# A minibinder against diphosphoinositol-polyphosphate diphosphatase

An arginine on a surface loop of diphosphoinositol-polyphosphate diphosphatase stands out at this site, surrounded by aromatic and acidic side chains of our 65-residue starting binder. Every structure and outcome here is a computed prediction, untested by experiment.

The target: KMKIKIDQIRTYDDAGYRQRAACLCFRSECESEILLVSSSRFHDLWIVPGGGLEPGEDPATTAVREVHEEAGVVGQLGRLIDVFENKERNTKTYVYVLIVQQLDEEYDDAKGIGRIRRWFTIPEANKILSQHKPVQMEYIEKLCQ

The starting binder: SGFDKLLKLLPFEDEDDFMKEFGLKNNDDWLKFAYEQFGKDKGISFEDFKNLTDDEIYERFIKAQ

Structure prediction before any mutation:
């Protein structure tokens, strides 16, 4: 059985879930356009920005840090939509609304991996995410509840 | 896909989550990582390994473990 050693940067909760945070980054308070970023391996696929908590970091801080690193987003963190537990993968993701106030021209993932960002309407994002990221499509579905 | 099958064994939400954690920036980094982890002691060169699909990598080098 194959084993991969997981680095010490990761954090787990008391139940053994790996903790992540992500943002639905909206162009305005209307929440009608969302910013997605390109996948690391496949530049024609689009994903919700997010990532794992660092040691000592709370989920809100992670959410803000990740969208800045991955998408150059600076904005107003809003409500927590939900905490999405994936028991099959032993992960939990805190997903927040964020209203974008500024998009930095230079950001870590643009320089580091050529990551690109793009605005999508909610119907466009639903279509794109449903094809390859059904878990992330659930984030948007929960928004409308 | 073979990458998705690998992820079933690990606490990562998806491949982008995995790639971020290990600092893998693109598909070339994934192929180098996979070779180091699964392929380099199995009688295949990196030049041949890097042309394999994710499914071929999983079936030949990961599932067999």

That arginine is the target's Arg41. Each mutant is built on, and compared with, the best binder so far, which we call the template.

## The Arg41 loop and the binder's first two helices

Take glutamate 15 to isoleucine with aspartate 16 to tyrosine, in the binder's second helix: stronger, weaker or unchanged? Weaker, by prediction. Glu15 forms a salt bridge with the target's Arg41, while Asp16 pairs with its Lys133 and hydrogen-bonds to its Ser39 and Ser40. The mutant has no reliable pose to inspect, but removing two acids from a basic surface is a plausible cause.

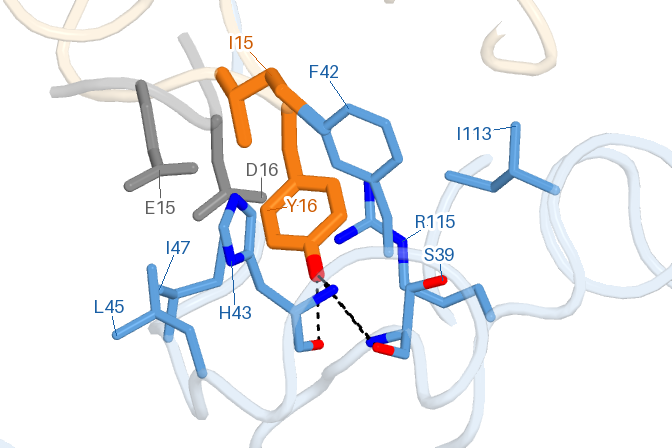
Glutamate 15 to isoleucine and aspartate 16 to tyrosine near the target's Ser39, Phe42 and Ile47, with old side chains gray, new ones orange and target residues blue. Throughout, dashed lines are the polar contacts of just the one model drawn; the text counts only contacts that most of the models share.

Does leucine 9 to valine, in the first helix, help or hurt? Neither, in the model. Both side chains merely graze the target's Met2, so shortening one probably has little to disturb.

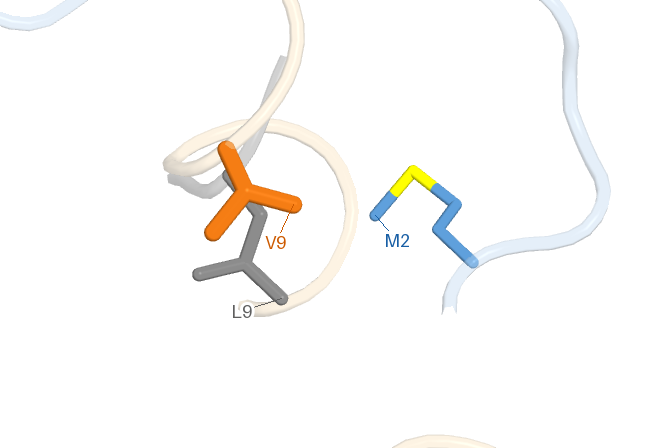
Leucine 9 to valine beside the target's Met2.

Can phenylalanine 3 to methionine with methionine 19 to phenylalanine out-bind the template? Yes, it is predicted to. Met3 largely lets go of the target's Arg41, but Phe19, in the second helix, rests against both Arg41 and Ser40. A flat ring may suit the arginine's flat, charged head, though we cannot divide the credit. This mutant becomes the template.

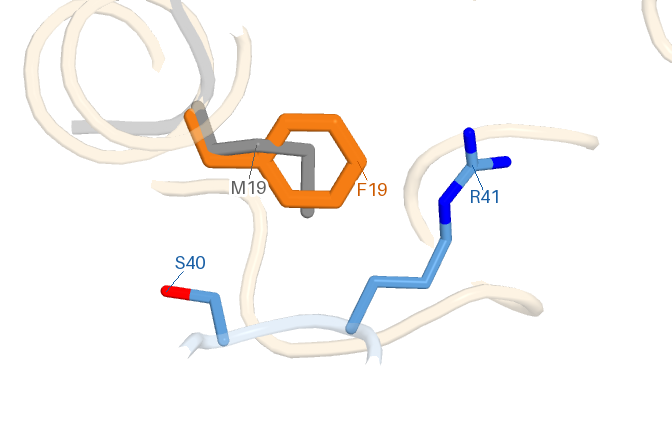
Methionine 19 to phenylalanine beside the target's Ser40 and Arg41.

## The binder's first loop and its neighbours

Does lysine 8 to isoleucine with proline 11 to glutamate leave binding unchanged? No, predicted binding goes up. In the first helix, Ile8 settles against the target's Glu88 and Arg89, which the lysine only brushed. In the loop, Pro11 offered only packing, whereas Glu11 forms a salt bridge with the target's Arg10 and hydrogen bonds with its Tyr12, Asn90 and, through the binder's backbone, Arg18. Either mutation could be responsible, and both join the template.

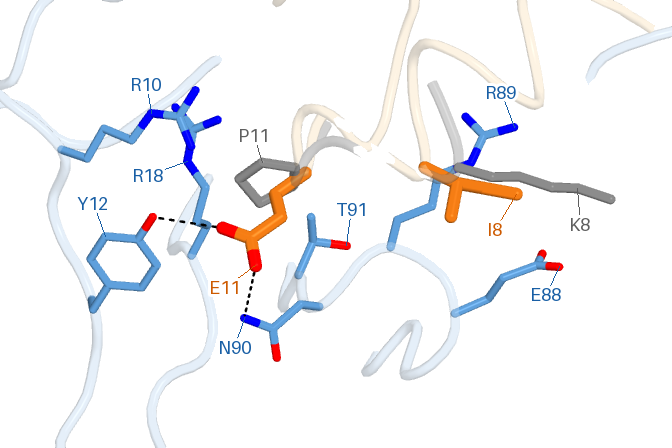
Lysine 8 to isoleucine and proline 11 to glutamate near the target's Arg10, Tyr12, Glu88 and Arg89.

With phenylalanine 19 to glutamate and tryptophan 30 to aspartate, would the binder hold more firmly? No, far less firmly, the model says. Both rings, from the second and third helices, lie against the target's Arg41, and without them no dependable pose emerges. Acids might seem natural partners for arginine, but these positions apparently need packing surface.

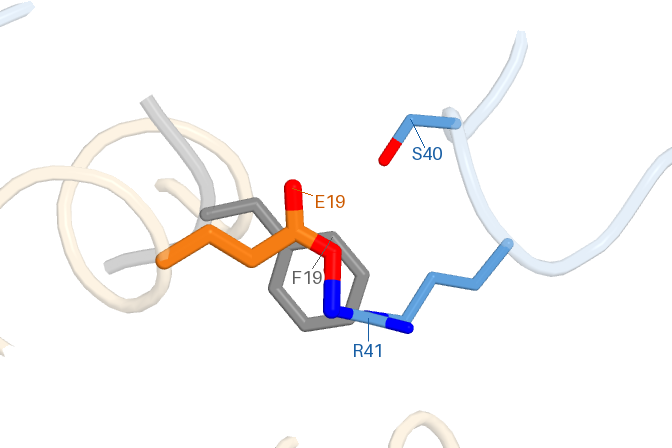
Phenylalanine 19 to glutamate beside the target's Ser40 and Arg41.

Where does leucine 10 to phenylalanine with glutamate 13 to proline belong: stronger, weaker or unchanged? Among the weaker predicted binders. Phe10, ending the first helix, reaches the target's Met2 and Ile4 but loses a backbone hydrogen bond to its Arg18. Pro13, in the loop, cannot reproduce glutamate's hydrogen bonds to the target's Asn86, Thr91 and Arg89. The new packing seemingly fails to repay these losses.

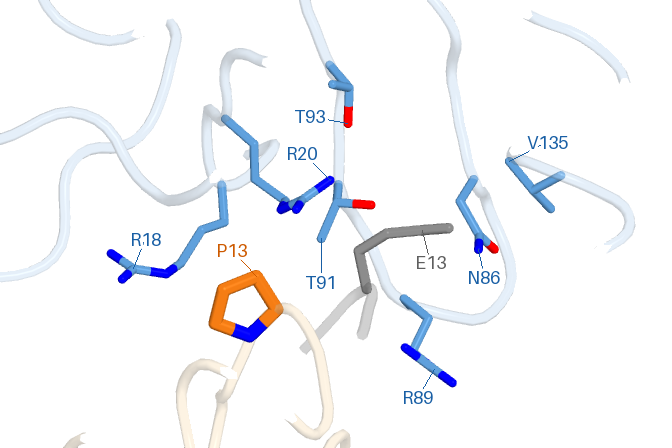
Glutamate 13 to proline among the target's Arg18, Arg20, Asn86 and Thr91.

Does leucine 10 to tyrosine with lysine 25 to tyrosine help or hurt? It hurts predicted binding badly. Tyr10 meets the target's Ile4 and, like Phe10, gives up the backbone bond to Arg18. Tyr25, in the loop after the second helix, touches the target's Ile113 as lysine did. A ring at position 10 may displace the backbone, but the contacts hardly explain so large a drop.

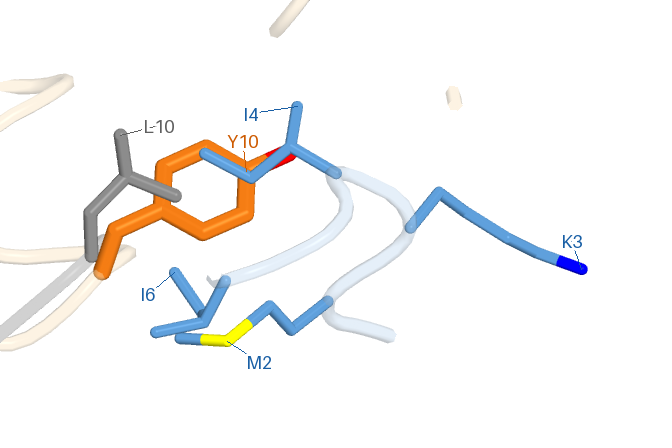
Leucine 10 to tyrosine near the target's Met2, Ile4 and Ile6.

## Across Arg18, Arg20 and Ser40

Can aspartate 17 to glutamate, in the second helix, beat the template? Yes, by prediction it can. In the template, Asp17 pairs only with the target's Arg20. Glu17 bridges both Arg18 and Arg20 and also packs against the latter, presumably because an extra methylene carries the same charge farther. We keep it.

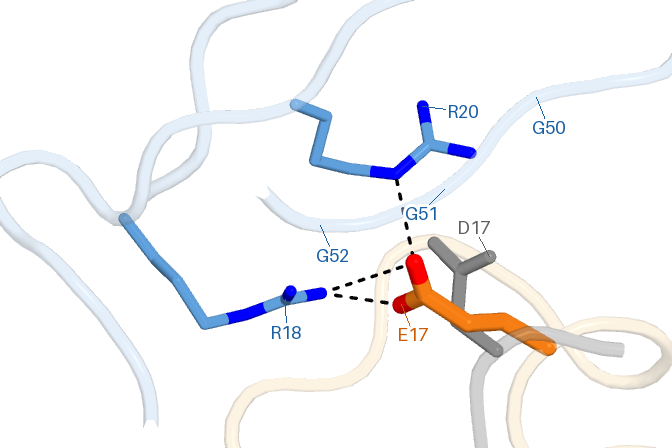
Aspartate 17 to glutamate beside the target's Arg18 and Arg20.

Does glutamate 11 to glycine leave binding unchanged? Yes, essentially unchanged in the model. The salt bridge to the target's Arg10 disappears, as do the hydrogen bonds to its Tyr12 and Asn90, yet the binder's backbone still bonds to Arg10 and Arg18. This suggests that the backbone matters more here than the side chain. The template keeps Glu11.

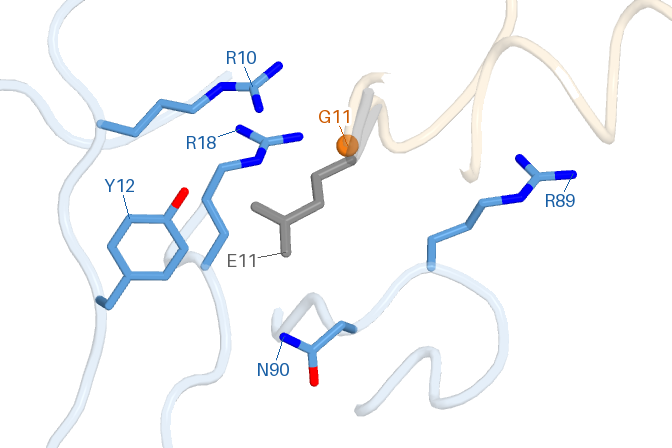
Glutamate 11 to glycine near the target's Arg10, Tyr12, Arg18 and Asn90.

Would phenylalanine 19 to serine give a firmer hold? No, a looser one is predicted. Serine hydrogen-bonds to the target's Ser40 but no longer covers its Arg41, and the binder's Asn27 stops packing there too. This lone mutation suggests that the ring is worth more than a small polar contact.

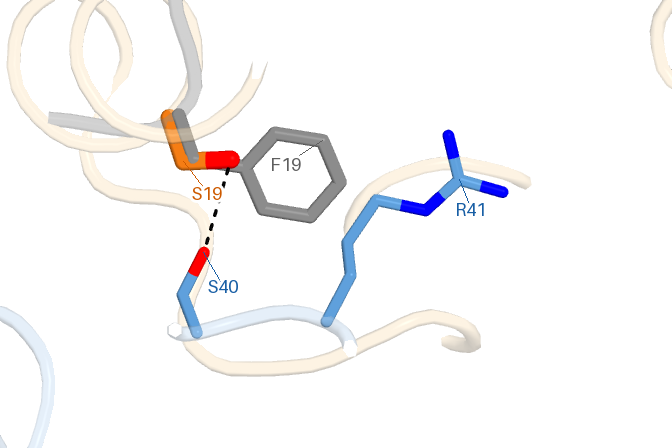
Phenylalanine 19 to serine beside the target's Ser40 and Arg41.

How should we sort glutamate 13 to lysine with aspartate 54 to proline? As a much weaker binder, by prediction. Glu13 lies against the target's Arg20, and Asp54, in the fifth helix, pairs with its Arg41. No trustworthy pose remains. Lysine could be repelled by the nearby arginines, while proline removes a charge and could disrupt its helix.

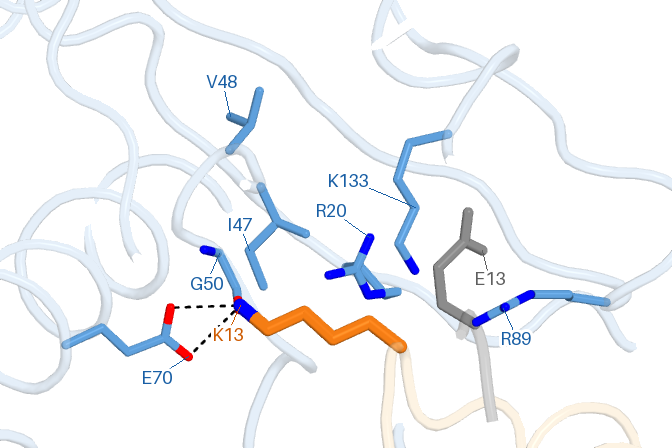
Glutamate 13 to lysine near the target's Arg20, Glu70, Arg89 and Lys133.

Does glutamate 17 to glutamine help or hurt? It hurts, and the predicted loss is large. Glutamine is nearly the same size but neutral, and it only skims the target's Arg18, Arg20 and Gly52. Both salt bridges vanish, so length evidently helps only when it delivers a charge.

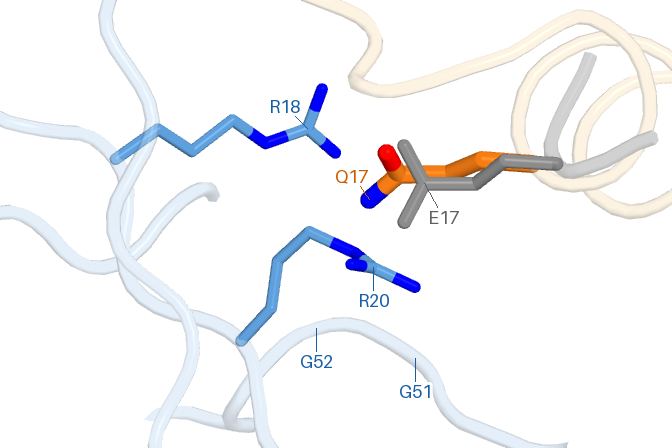
Glutamate 17 to glutamine beside the target's Arg18, Arg20 and Gly52.

## The rim of the site

Can glutamate 21 to leucine, in the second helix, outdo the template? No, it falls short in the model. Glu21 sits near the like-charged Asp7 of the target, but hydrogen-bonds to that residue's backbone. Leucine loses this bond, keeps contact with the target's Ile6 and adds Ile9, while the binder's Phe22 and Phe38 leave the target's Ile4. Those losses may outweigh any relief from repulsion.

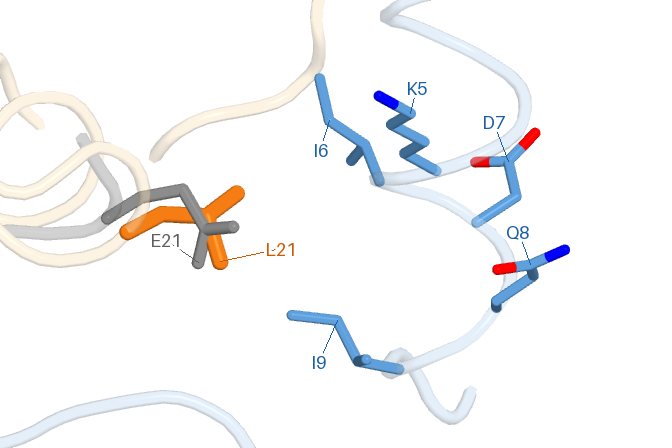
Glutamate 21 to leucine near the target's Ile6, Asp7 and Ile9.

Does aspartate 4 to tyrosine with asparagine 27 to tyrosine leave binding unchanged? No, predicted binding goes down. In the first helix, Tyr4 trades a salt bridge with the target's Arg89 for a hydrogen bond to its Glu88. In the third, Tyr27 still leans on the target's Arg41 but loses asparagine's hydrogen bond. Either loss could matter.

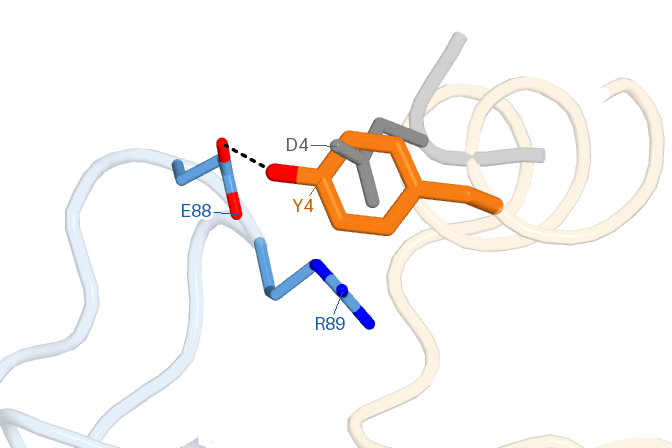
Aspartate 4 to tyrosine beside the target's Glu88 and Arg89.

## The Asn86 and Thr91 side and its surroundings

Would glutamate 13 to aspartate with aspartate 16 to valine tighten the hold? No, the model loosens it greatly. Asp13 preserves the hydrogen bonds to the target's Asn86, Thr91 and Arg89, and adds a salt bridge to its Arg20. Val16 packs against the target's Ser39 and Ile47 but forfeits the polar bonds to Ser39, Ser40 and Lys133, and the binder's Asp14 also loses Lys133. Suspicion falls on valine, although neither mutation is tested alone.

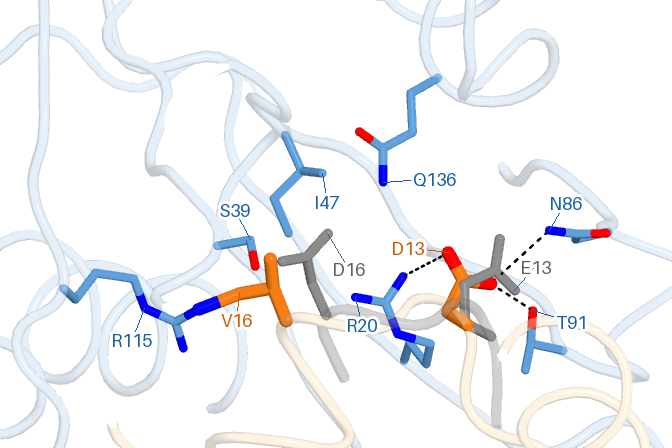
Glutamate 13 to aspartate and aspartate 16 to valine near the target's Arg20, Ser39, Ile47 and Asn86.

Is glutamate 13 to serine with phenylalanine 38 to valine stronger, weaker or unchanged? Much weaker, by prediction. Ser13 touches the target's Arg18 and Arg20 but no longer bonds to its Asn86, Thr91 or Arg89. Val38, in the third helix, loses the ring's steady contact with the target's Met2 and Ile4. Both replacements are probably too short.

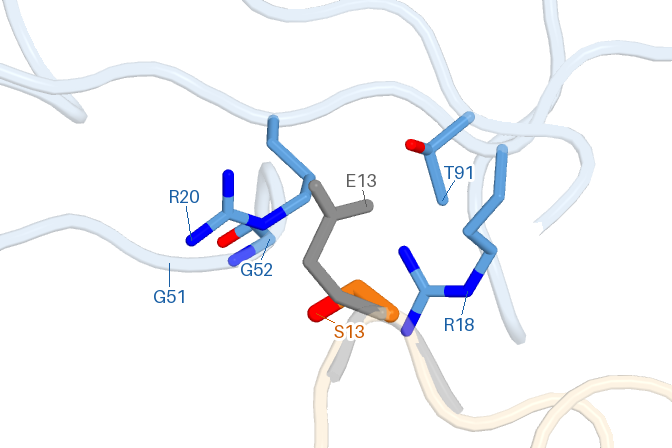
Glutamate 13 to serine near the target's Arg18, Arg20 and Thr91, with the old binder laid onto the new pose.

## The interface as a whole

The best design carries Met3, Ile8, Glu11, Glu17 and Phe19. Its modelled interface is confident, and it is predicted to bind far better than the starting binder.

Its sequence: SGMDKLLILLEFEDEDEFFKEFGLKNNDDWLKFAYEQFGKDKGISFEDFKNLTDDEIYERFIKAQ

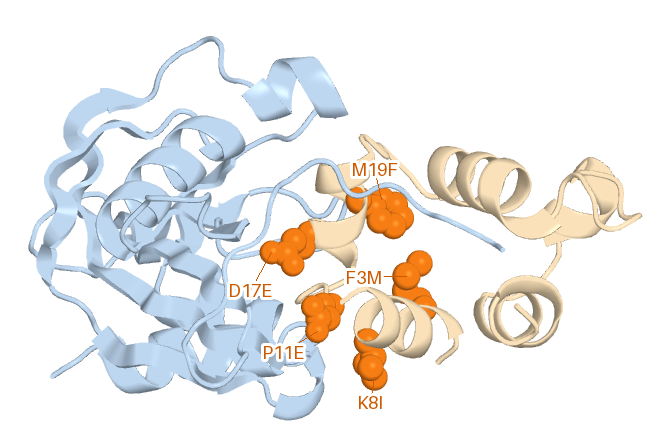
The final complex, with the target pale blue, the binder pale orange and side chains that differ from the start as orange spheres.

What does this target want? The predictions favor an acidic loop and second helix facing its basic surface. The clearest preferences are glutamate at binder position 17, spanning the target's Arg18 and Arg20, and a ring at 19, covering its Ser40 and Arg41.

Less directly, since these mutations come in pairs, they favor keeping the binder's Glu13 and Asp16 for their polar bonds, its Glu15, Asn27, Trp30 and Asp54 around the target's Arg41, and its Phe38 on the target's Met2 and Ile4. Binder position 21 prefers glutamate to leucine, while 9 tolerates valine and 11 glycine. The predictions argue against neutralizing the central acids, putting rings at position 10, or replacing the rings around Arg41 with small or acidic side chains.